Substitutions in a minibinder for a MIP18 family-like protein

The target is a MIP18 family-like domain-containing protein from Companilactobacillus.

Target sequence: MDDKIMIIKNHLSEVIDPDMELDIINLGLIYDIELNQDICNIKMTMPTRSCQFGESITQNVIKAVEKIDFVSKCNLEMVWTPVWTKERMSKIARMTLGV

Starting binder sequence: SEYDEFFRVYQKFVARHPQLVRRLARLIRRFRRVARRYPRGSRRYRYARALVRHTIRRIRIVKRNIARLRQILAALAAQ

Co-folded model of the target and the binder:
Amino acid sequence: MDDKIMIIKNHLSEVIDPDMELDIINLGLIYDIELNQDICNIKMTMPTRSCQFGESITQNVIKAVEKIDFVSKCNLEMVWTPVWTKERMSKIARMTLGV
Amino acid sequence: SEYDEFFRVYQKFVARHPQLVRRLARLIRRFRRVARRYPRGSRRYRYARALVRHTIRRIRIVKRNIARLRQILAALAAQ
Repeated sequence: MDDKIMIIKNHLSEVIDPDMELDIINLGLIYDIELNQDICNIKMTMPTRSCQFGESITQNVIKAVEKIDFVSKCNLEMVWTPVWTKERMSKIARMTLGV
Repeated sequence: SEYDEFFRVYQKFVARHPQLVRRLARLIRRFRRVARRYPRGSRRYRYARALVRHTIRRIRIVKRNIARLRQILAALAAQ
């Protein structure tokens, strides 16, 4: 189970927030990952509720997770509680962005 | 190591920069086609232009992130 969660996290790290150009794992946008057999349930947030142009970050999350051979379905829930703050960012993200 | 963690992120952005440049080239060609068919005030025209502008902004941010990561890597290597 822990190995599968790590694989899911590695795939999620390919998804880039287009406003910050950093991956959503380093930004601390993933609040929960649950794998129930072959169904992956993800809770995530955004730093703001902004309109996105072109490809959506949620579509990219689902694509990244559904590429995984042990995942048949990715369910994504956008959550806004607790409110995201910069404290959720990794050291890498904070140093790269200068915050 | 801490250097290795930052270097992996740096490598991802170095790879991402040319992908965004190629995307920009495609979006500029799309905008030119849209601009021939639709007037400047139309929704289709404005959206196509916004995609180009947004992609230019993303390229600037990627370049800034790469530059900052180089500085961080240099500082870590000097320790």

All structures and binding outcomes here are computer predictions, and none has been measured.

1. What does Glu2Gln/Ala50Gly do to the starting binder, the first parent? Prediction: The effect is negative. In the parent, Glu2 on helix 1 forms a salt bridge with target Lys91, and Ala50 on helix 2 packs against target Phe53. The mutant has no reliable pose. Glutamine gives up the charge, while glycine removes a methyl group and tends to loosen helices, so either substitution could be responsible.

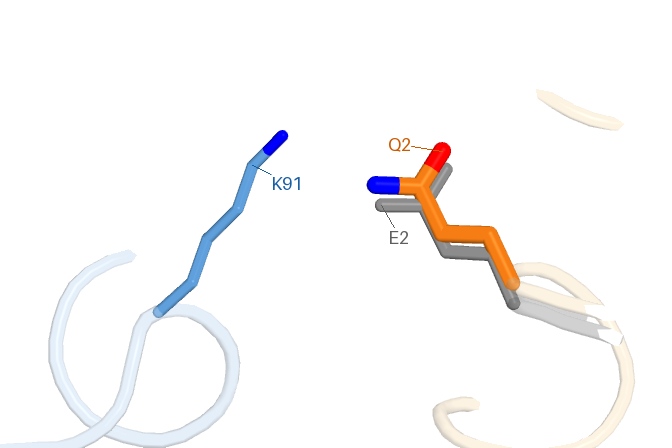
Glu2Gln near target Lys91, with the old side chain gray, the new one orange and target residues blue. Dashes in these pictures mark polar contacts in a single prediction; the text goes by what most predictions agree on, which may be fewer bonds.

2. What happens with Asn65Gln on helix 2? Prediction: It has a negative effect. Asn65 hydrogen-bonds to the backbone of target loop residues Met20 and Glu21 and rests against target Thr96. Gln65 keeps only the Thr96 contact, probably because its extra methylene puts the amide out of register. New contacts from binder Glu5, Phe13 and Arg16 do not compensate.

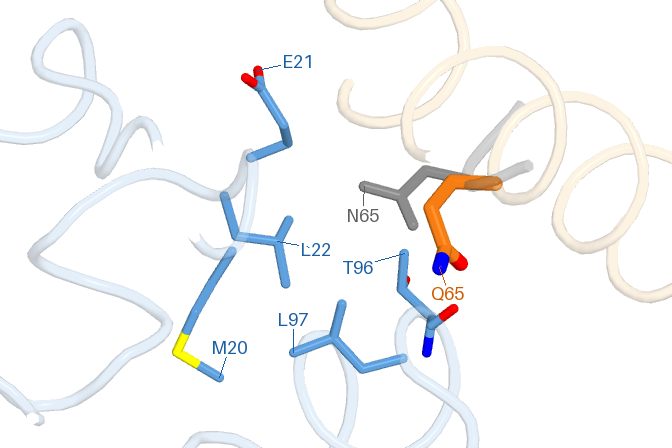
Asn65Gln with target Met20, Glu21, Leu22, Thr96 and Leu97.

3. How does Ile61Leu fare on the same helix? Prediction: The effect is neutral, so the parent stays. Both isomers lie against target Glu21, suggesting that either nonpolar shape fits, although binder Asn65 loses its hydrogen bond to the target's Met20 backbone.

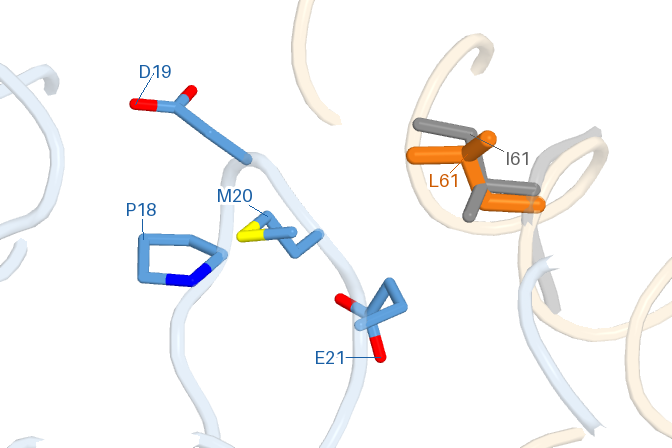
Ile61Leu beside target Pro18, Asp19, Met20 and Glu21.

4. What follows from His54Tyr, also on helix 2? Prediction: The effect is positive, and this mutant becomes the parent. His54 packs against target Phe53. Tyrosine preserves that contact and adds a hydrogen bond to target Asp19. Its longer reach and terminal hydroxyl appear to suit a site with an aromatic ring on one side and a carboxylate on the other.

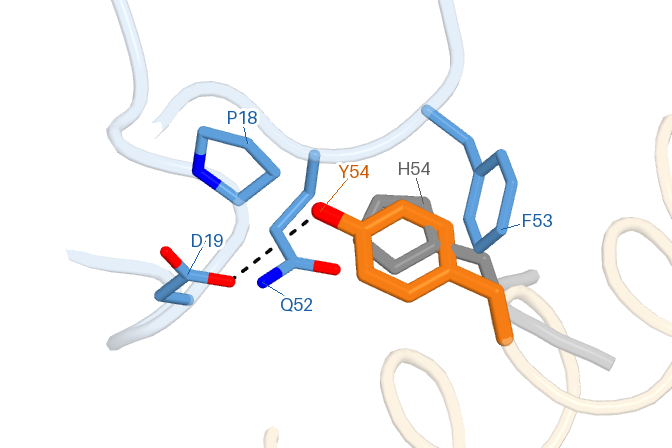
His54Tyr with target Pro18, Asp19, Gln52 and Phe53.

5. What is the effect of Leu69Gly, late in helix 2? Prediction: It is strongly negative. Leu69 sits against Thr96 in a target helix, and with glycine the model cannot place the binder with confidence. Removing the side chain probably leaves a gap at the interface and may also destabilize the binder's helix.

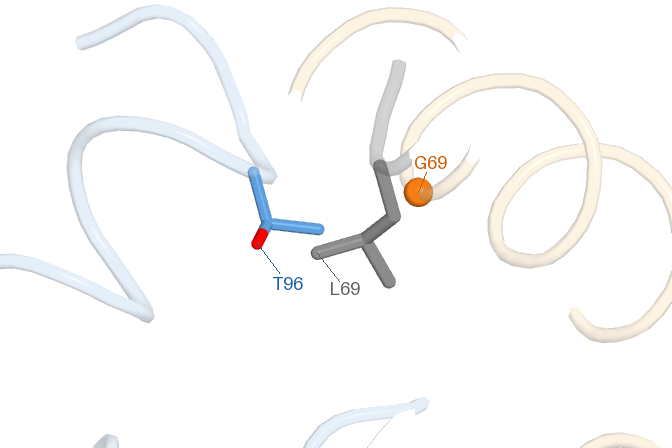
Leu69Gly overlaid on the parent's pose, beside target Thr96.

6. How does the design respond to Leu51Tyr on helix 2? Prediction: There is essentially no change, and Leu51 is kept. Either side chain packs against target Phe53, so an aromatic ring offers no evident advantage. Elsewhere, binder Tyr47 loses contact with that phenylalanine, and binder Lys12 loses a hydrogen bond to the backbone of target Ser13.

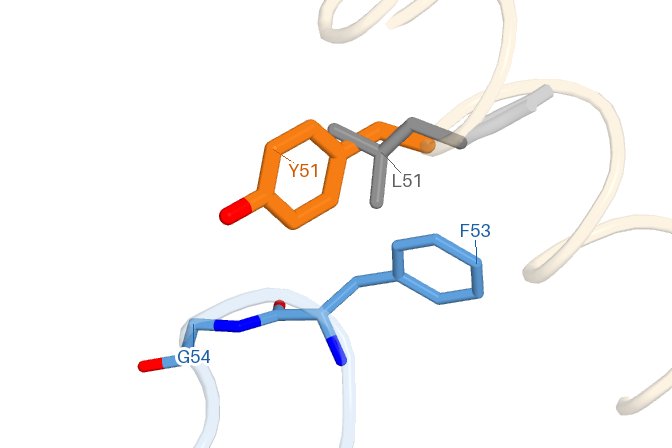
Leu51Tyr near target Phe53 and Gly54.

7. What does Phe13Arg do on helix 1? Prediction: The effect is large and negative. Phe13 lies against target Glu21 and Leu22. Arginine instead forms a salt bridge with Glu21 and hydrogen-bonds to its backbone, but the pose shifts. Binder Arg16 loses its own salt bridge to that glutamate, and binder Lys12 and Tyr47 lose contacts too. The new ion pair seems a poor exchange for nonpolar packing.

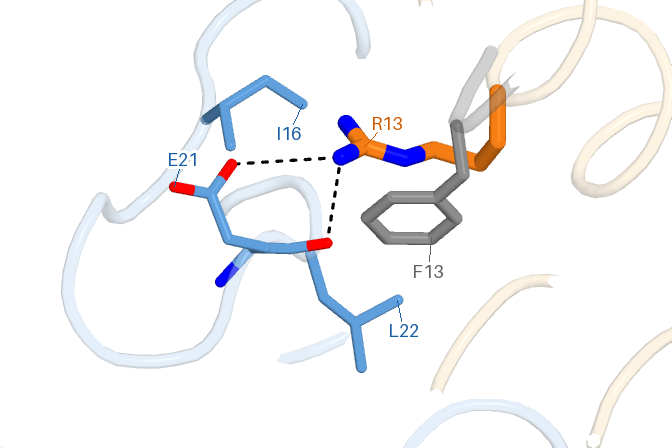
Phe13Arg with target Ile16, Glu21 and Leu22.

8. What about the opposite charge, Phe13Glu? Prediction: This too has a strongly negative effect. The packing against target Glu21 and Leu22 gives way to an uncertain pose. Repulsion from Glu21 may contribute, but since both charges fare badly, the simpler inference is that this position needs a nonpolar side chain.

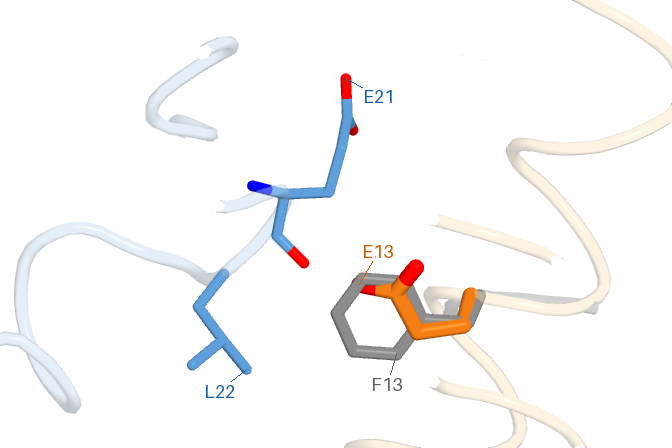
Phe13Glu overlaid on the parent's pose, near target Glu21 and Leu22.

9. How does Arg16His/Ile61Val, with a substitution on each helix, compare with the parent? Prediction: The pair has a positive effect and is carried forward. Arg16 touches target Ile16 and forms a salt bridge with target Glu21, whereas His16 makes no persistent contact. Ile61 meets target Met20 and Glu21, and Val61 meets only Glu21. Elsewhere, binder Phe6 reaches target Lys91, binder Leu69 reaches target Ile92, and binder Tyr54 hydrogen-bonds to the target's Pro18 backbone, while binder Lys12, Tyr47 and Ala50 lose contacts. Smaller side chains may let the helices settle differently, but neither substitution can be credited alone.

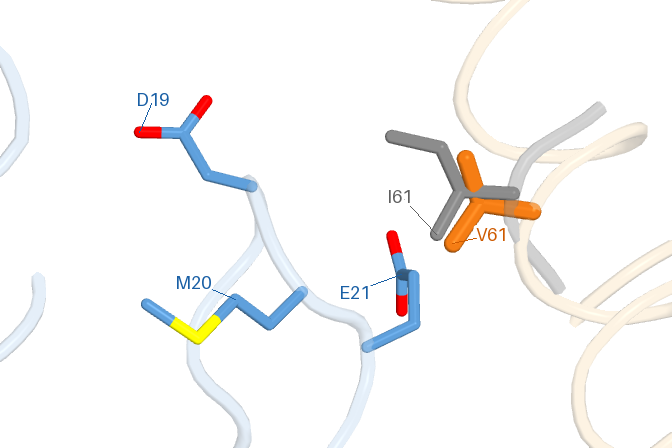
Ile61Val beside target Asp19, Met20 and Glu21.

10. What does Asn65Gln do in this new parent? Prediction: Here the negative effect is large. Glutamine again keeps the contact with target Thr96 but loses the hydrogen bonds to the backbone of target Met20 and Glu21. The contacts just gained by binder Phe6, Tyr54 and Leu69 also disappear, although binder His16 and Leu51 pick up others. The repeat suggests that the length of asparagine matters.

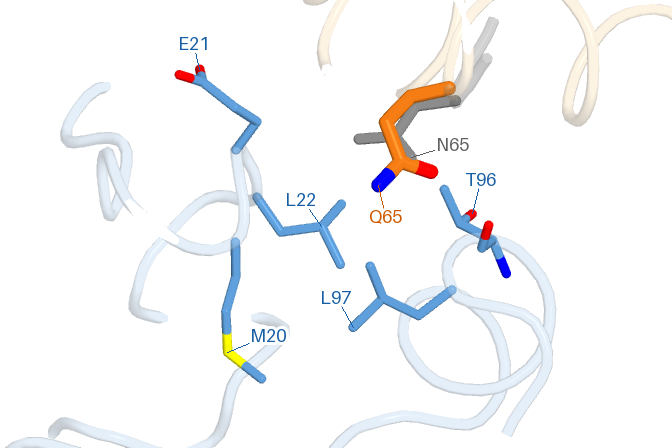
Asn65Gln among target Met20, Glu21, Leu22, Thr96 and Leu97.

11. What comes of Arg57Tyr on helix 2? Prediction: A strongly negative effect results. In this parent, Arg57 hydrogen-bonds to the backbone of target Asp19, and the mutant has no dependable pose. A rigid, bulky ring may fit poorly beside this loop, where a flexible arginine can bend to suit it.

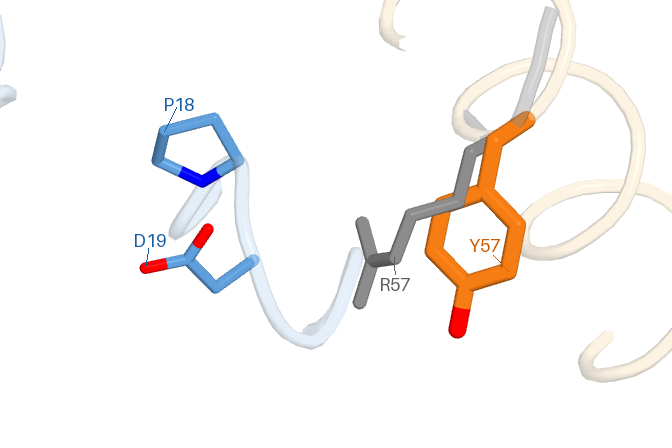
Arg57Tyr near target Pro18 and Asp19.

12. How does Val61Lys fare? Prediction: Its effect is negative. Valine packs against target Glu21, while lysine also touches target Met20 and hydrogen-bonds to the backbone of target Asp19. Binder Arg57 loses its bond to that same backbone, and binder Phe6 and Tyr54 lose contacts as others appear elsewhere. The long, charged side chain seems to displace its neighbors' interactions, even though it reaches more of the target itself.

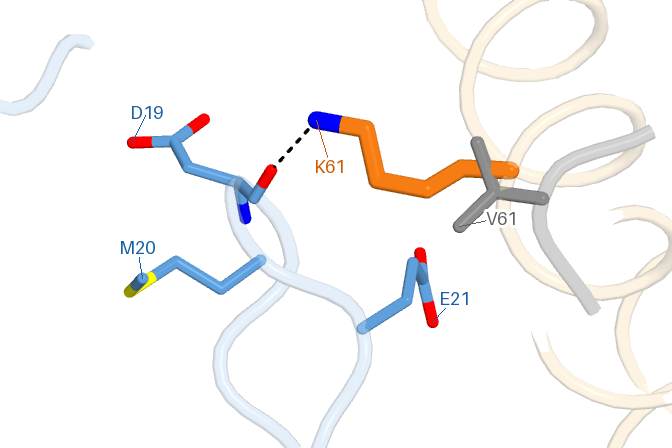
Val61Lys with target Asp19, Met20 and Glu21.

13. What happens with Tyr54Lys/Arg68Phe, both on helix 2? Prediction: Together they have a large negative effect. In the parent, Tyr54 links target Pro18, Asp19 and Phe53, and Arg68 leans on target Thr96. No trustworthy pose remains in the mutant. Losing the tyrosine ring is a plausible cause, but its share cannot be separated from that of the new phenylalanine.

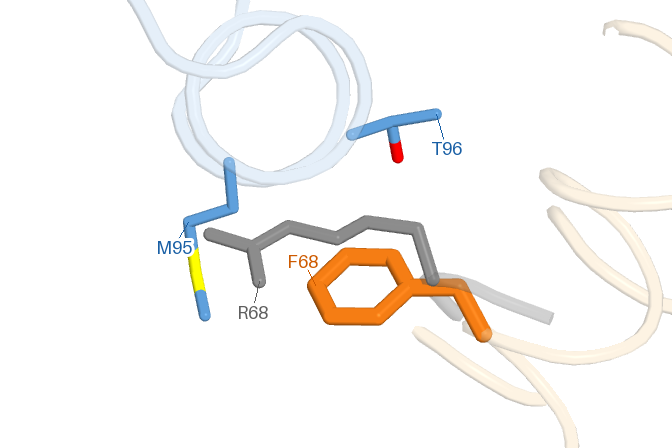
Arg68Phe beside target Met95 and Thr96.

14. What is the result of Val61Trp? Prediction: The effect is strongly negative. Valine sits against target Glu21, whereas the tryptophan mutant finds no well-defined position on the target. The indole ring is probably too large for a spot that accommodates valine, isoleucine or leucine close to the loop.

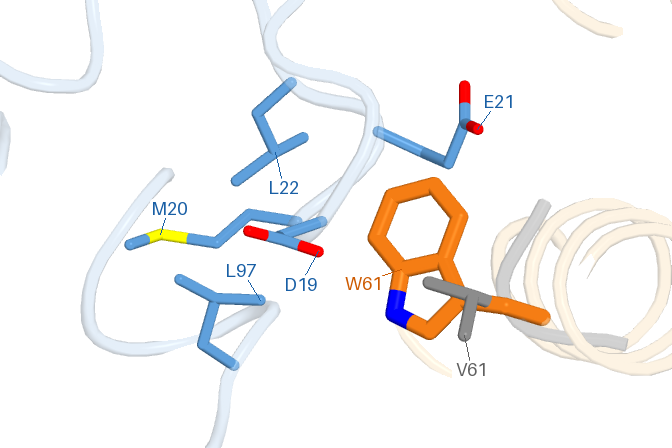
Val61Trp overlaid on the parent's pose, with target Asp19, Met20, Glu21, Leu22 and Leu97.

15. What does Tyr54Ala do? Prediction: It has a large negative effect. Tyrosine hydrogen-bonds to target Asp19 and the backbone of target Pro18 while packing against target Phe53. Alanine maintains none of these contacts, and small rearrangements elsewhere do not make up for them. Made alone, this substitution supports the inference that a ring with a polar group anchors this part of the interface.

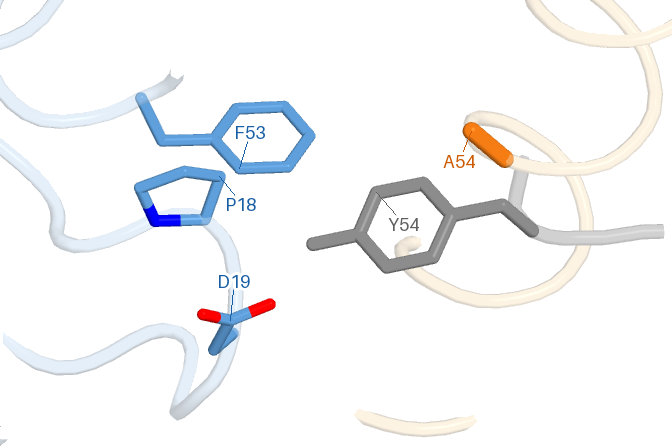
Tyr54Ala with target Pro18, Asp19 and Phe53.

16. How does Asn65Lys compare with the parent? Prediction: The effect is negative by a wide margin, and the pose becomes unreliable. Despite the nearby acidic side chain of target Glu21, a long amine apparently cannot replace the short amide that bonds to the target's Met20 and Glu21 backbone and fits against its Thr96.

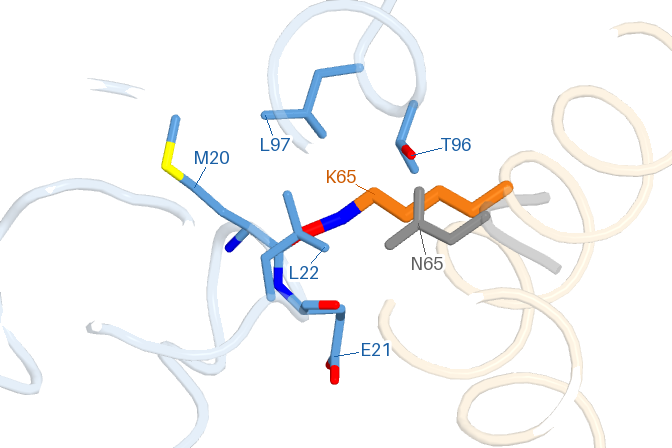
Asn65Lys near target Met20, Glu21, Leu22, Thr96 and Leu97.

17. What follows from Phe13Ala/Asn65Ile? Prediction: The combined effect is strongly negative, leaving no credible pose. In this parent, Phe13 packs against target Ile16 and Leu22, and alanine removes most of that nonpolar surface. Isoleucine has no side-chain group to reproduce the hydrogen bonds from Asn65 to the target loop. Either loss might be enough.

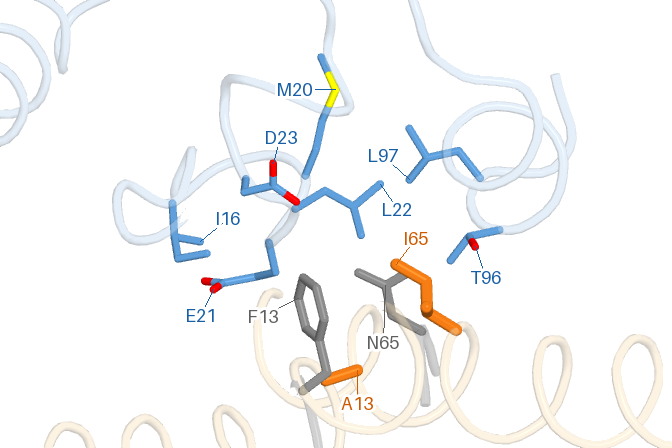
Phe13Ala/Asn65Ile overlaid on the parent's pose, with target Ile16, Met20, Glu21, Leu22, Asp23, Thr96 and Leu97.

18. What is the effect of Phe13Leu? Prediction: It is strongly positive, and this mutant becomes the parent. Phenylalanine packs against target Ile16 and Leu22, while leucine only grazes those residues and target Glu21. Binder His16 now packs against target Ile16 and hydrogen-bonds to target Glu21, and binder Lys12 regains its bond to the target's Ser13 backbone. Binder Phe6, Tyr54 and Leu69 each give up a contact. A smaller nonpolar residue may let helix 1 sit better, though the contacts do not fully explain so large a gain.

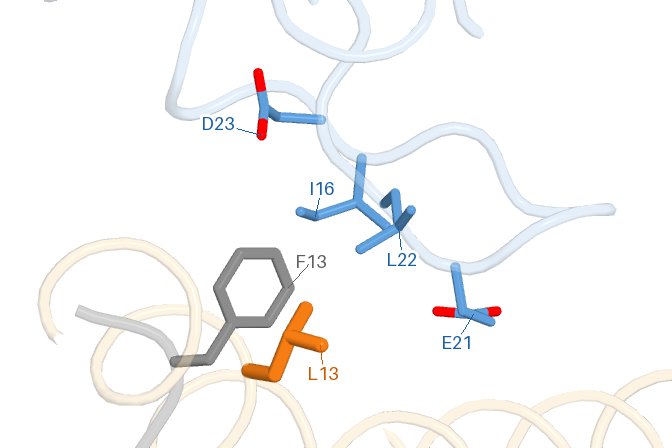
Phe13Leu with target Ile16, Glu21, Leu22 and Asp23.

19. How does Arg57Asn fare? Prediction: The effect is neutral, and the parent is retained. Arg57 hydrogen-bonds to the backbone of target Asp19, while asparagine makes no lasting contact with the target. That bond therefore seems dispensable in this parent, which suggests that the earlier Arg57Tyr result owes more to the ring than to losing arginine.

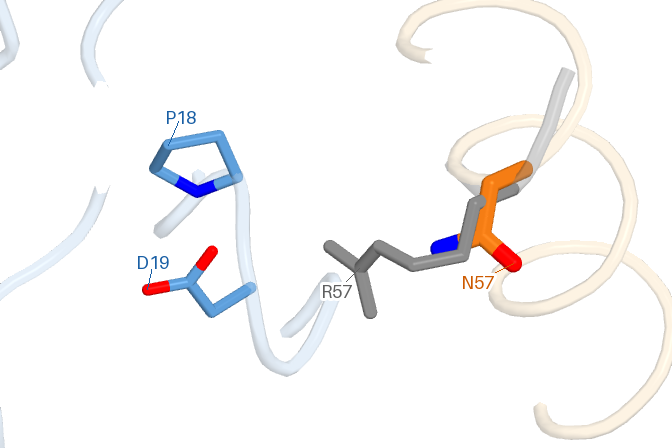
Arg57Asn beside target Pro18 and Asp19.

The best design overall is Phe13Leu/Arg16His/His54Tyr/Ile61Val. Its modelled interface is confident, and it is predicted to bind far better than the starting binder.

Final binder sequence: SEYDEFFRVYQKLVAHHPQLVRRLARLIRRFRRVARRYPRGSRRYRYARALVRYTIRRIRVVKRNIARLRQILAALAAQ

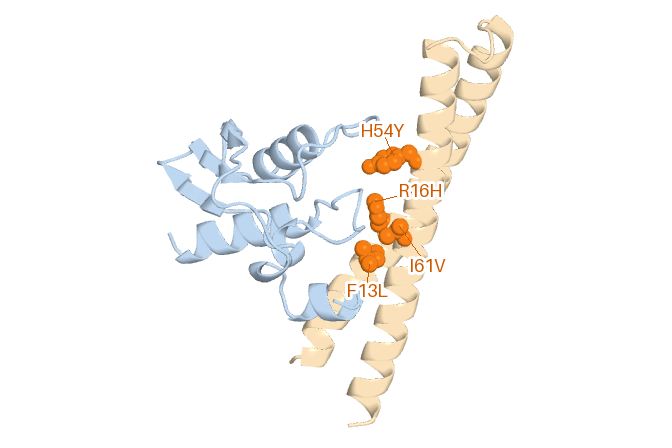
The final complex, with the target pale blue, the binder pale orange and the side chains that differ from the start shown as orange spheres.

The predictions favor a binder that fits closely around the target loop from Ile16 to Leu22. On binder helix 2, they favor Asn65, whose short amide bonds to the loop's backbone, and Tyr54, which bridges target Asp19 and Phe53. Position 61 suits a modest aliphatic side chain against target Glu21, a residue also held by binder Arg58, Val62 and His16. On helix 1, position 13 does best with leucine, nonpolar but smaller than phenylalanine. His16 and Val61 are supported only as a pair.

Packing on either side completes the modelled interface. Binder Tyr47, Ala50 and Leu51 surround target Phe53, while binder Phe6, Val9, Leu69 and Ile72 cover the target patch of Ile92, Met95 and Thr96. Salt bridges join binder Glu2 to target Lys91 and binder Arg23 to target Glu55, though neither is tested alone. Binder position 51 tolerates tyrosine, and position 57 tolerates asparagine.

The predictions argue against a charge at binder position 13, a longer side chain at 65, lysine or tryptophan at 61, tyrosine at 57, and stripping away the side chain at 54 or 69. Although the target loop is acidic, they consistently favor fit over added positive charge beside it.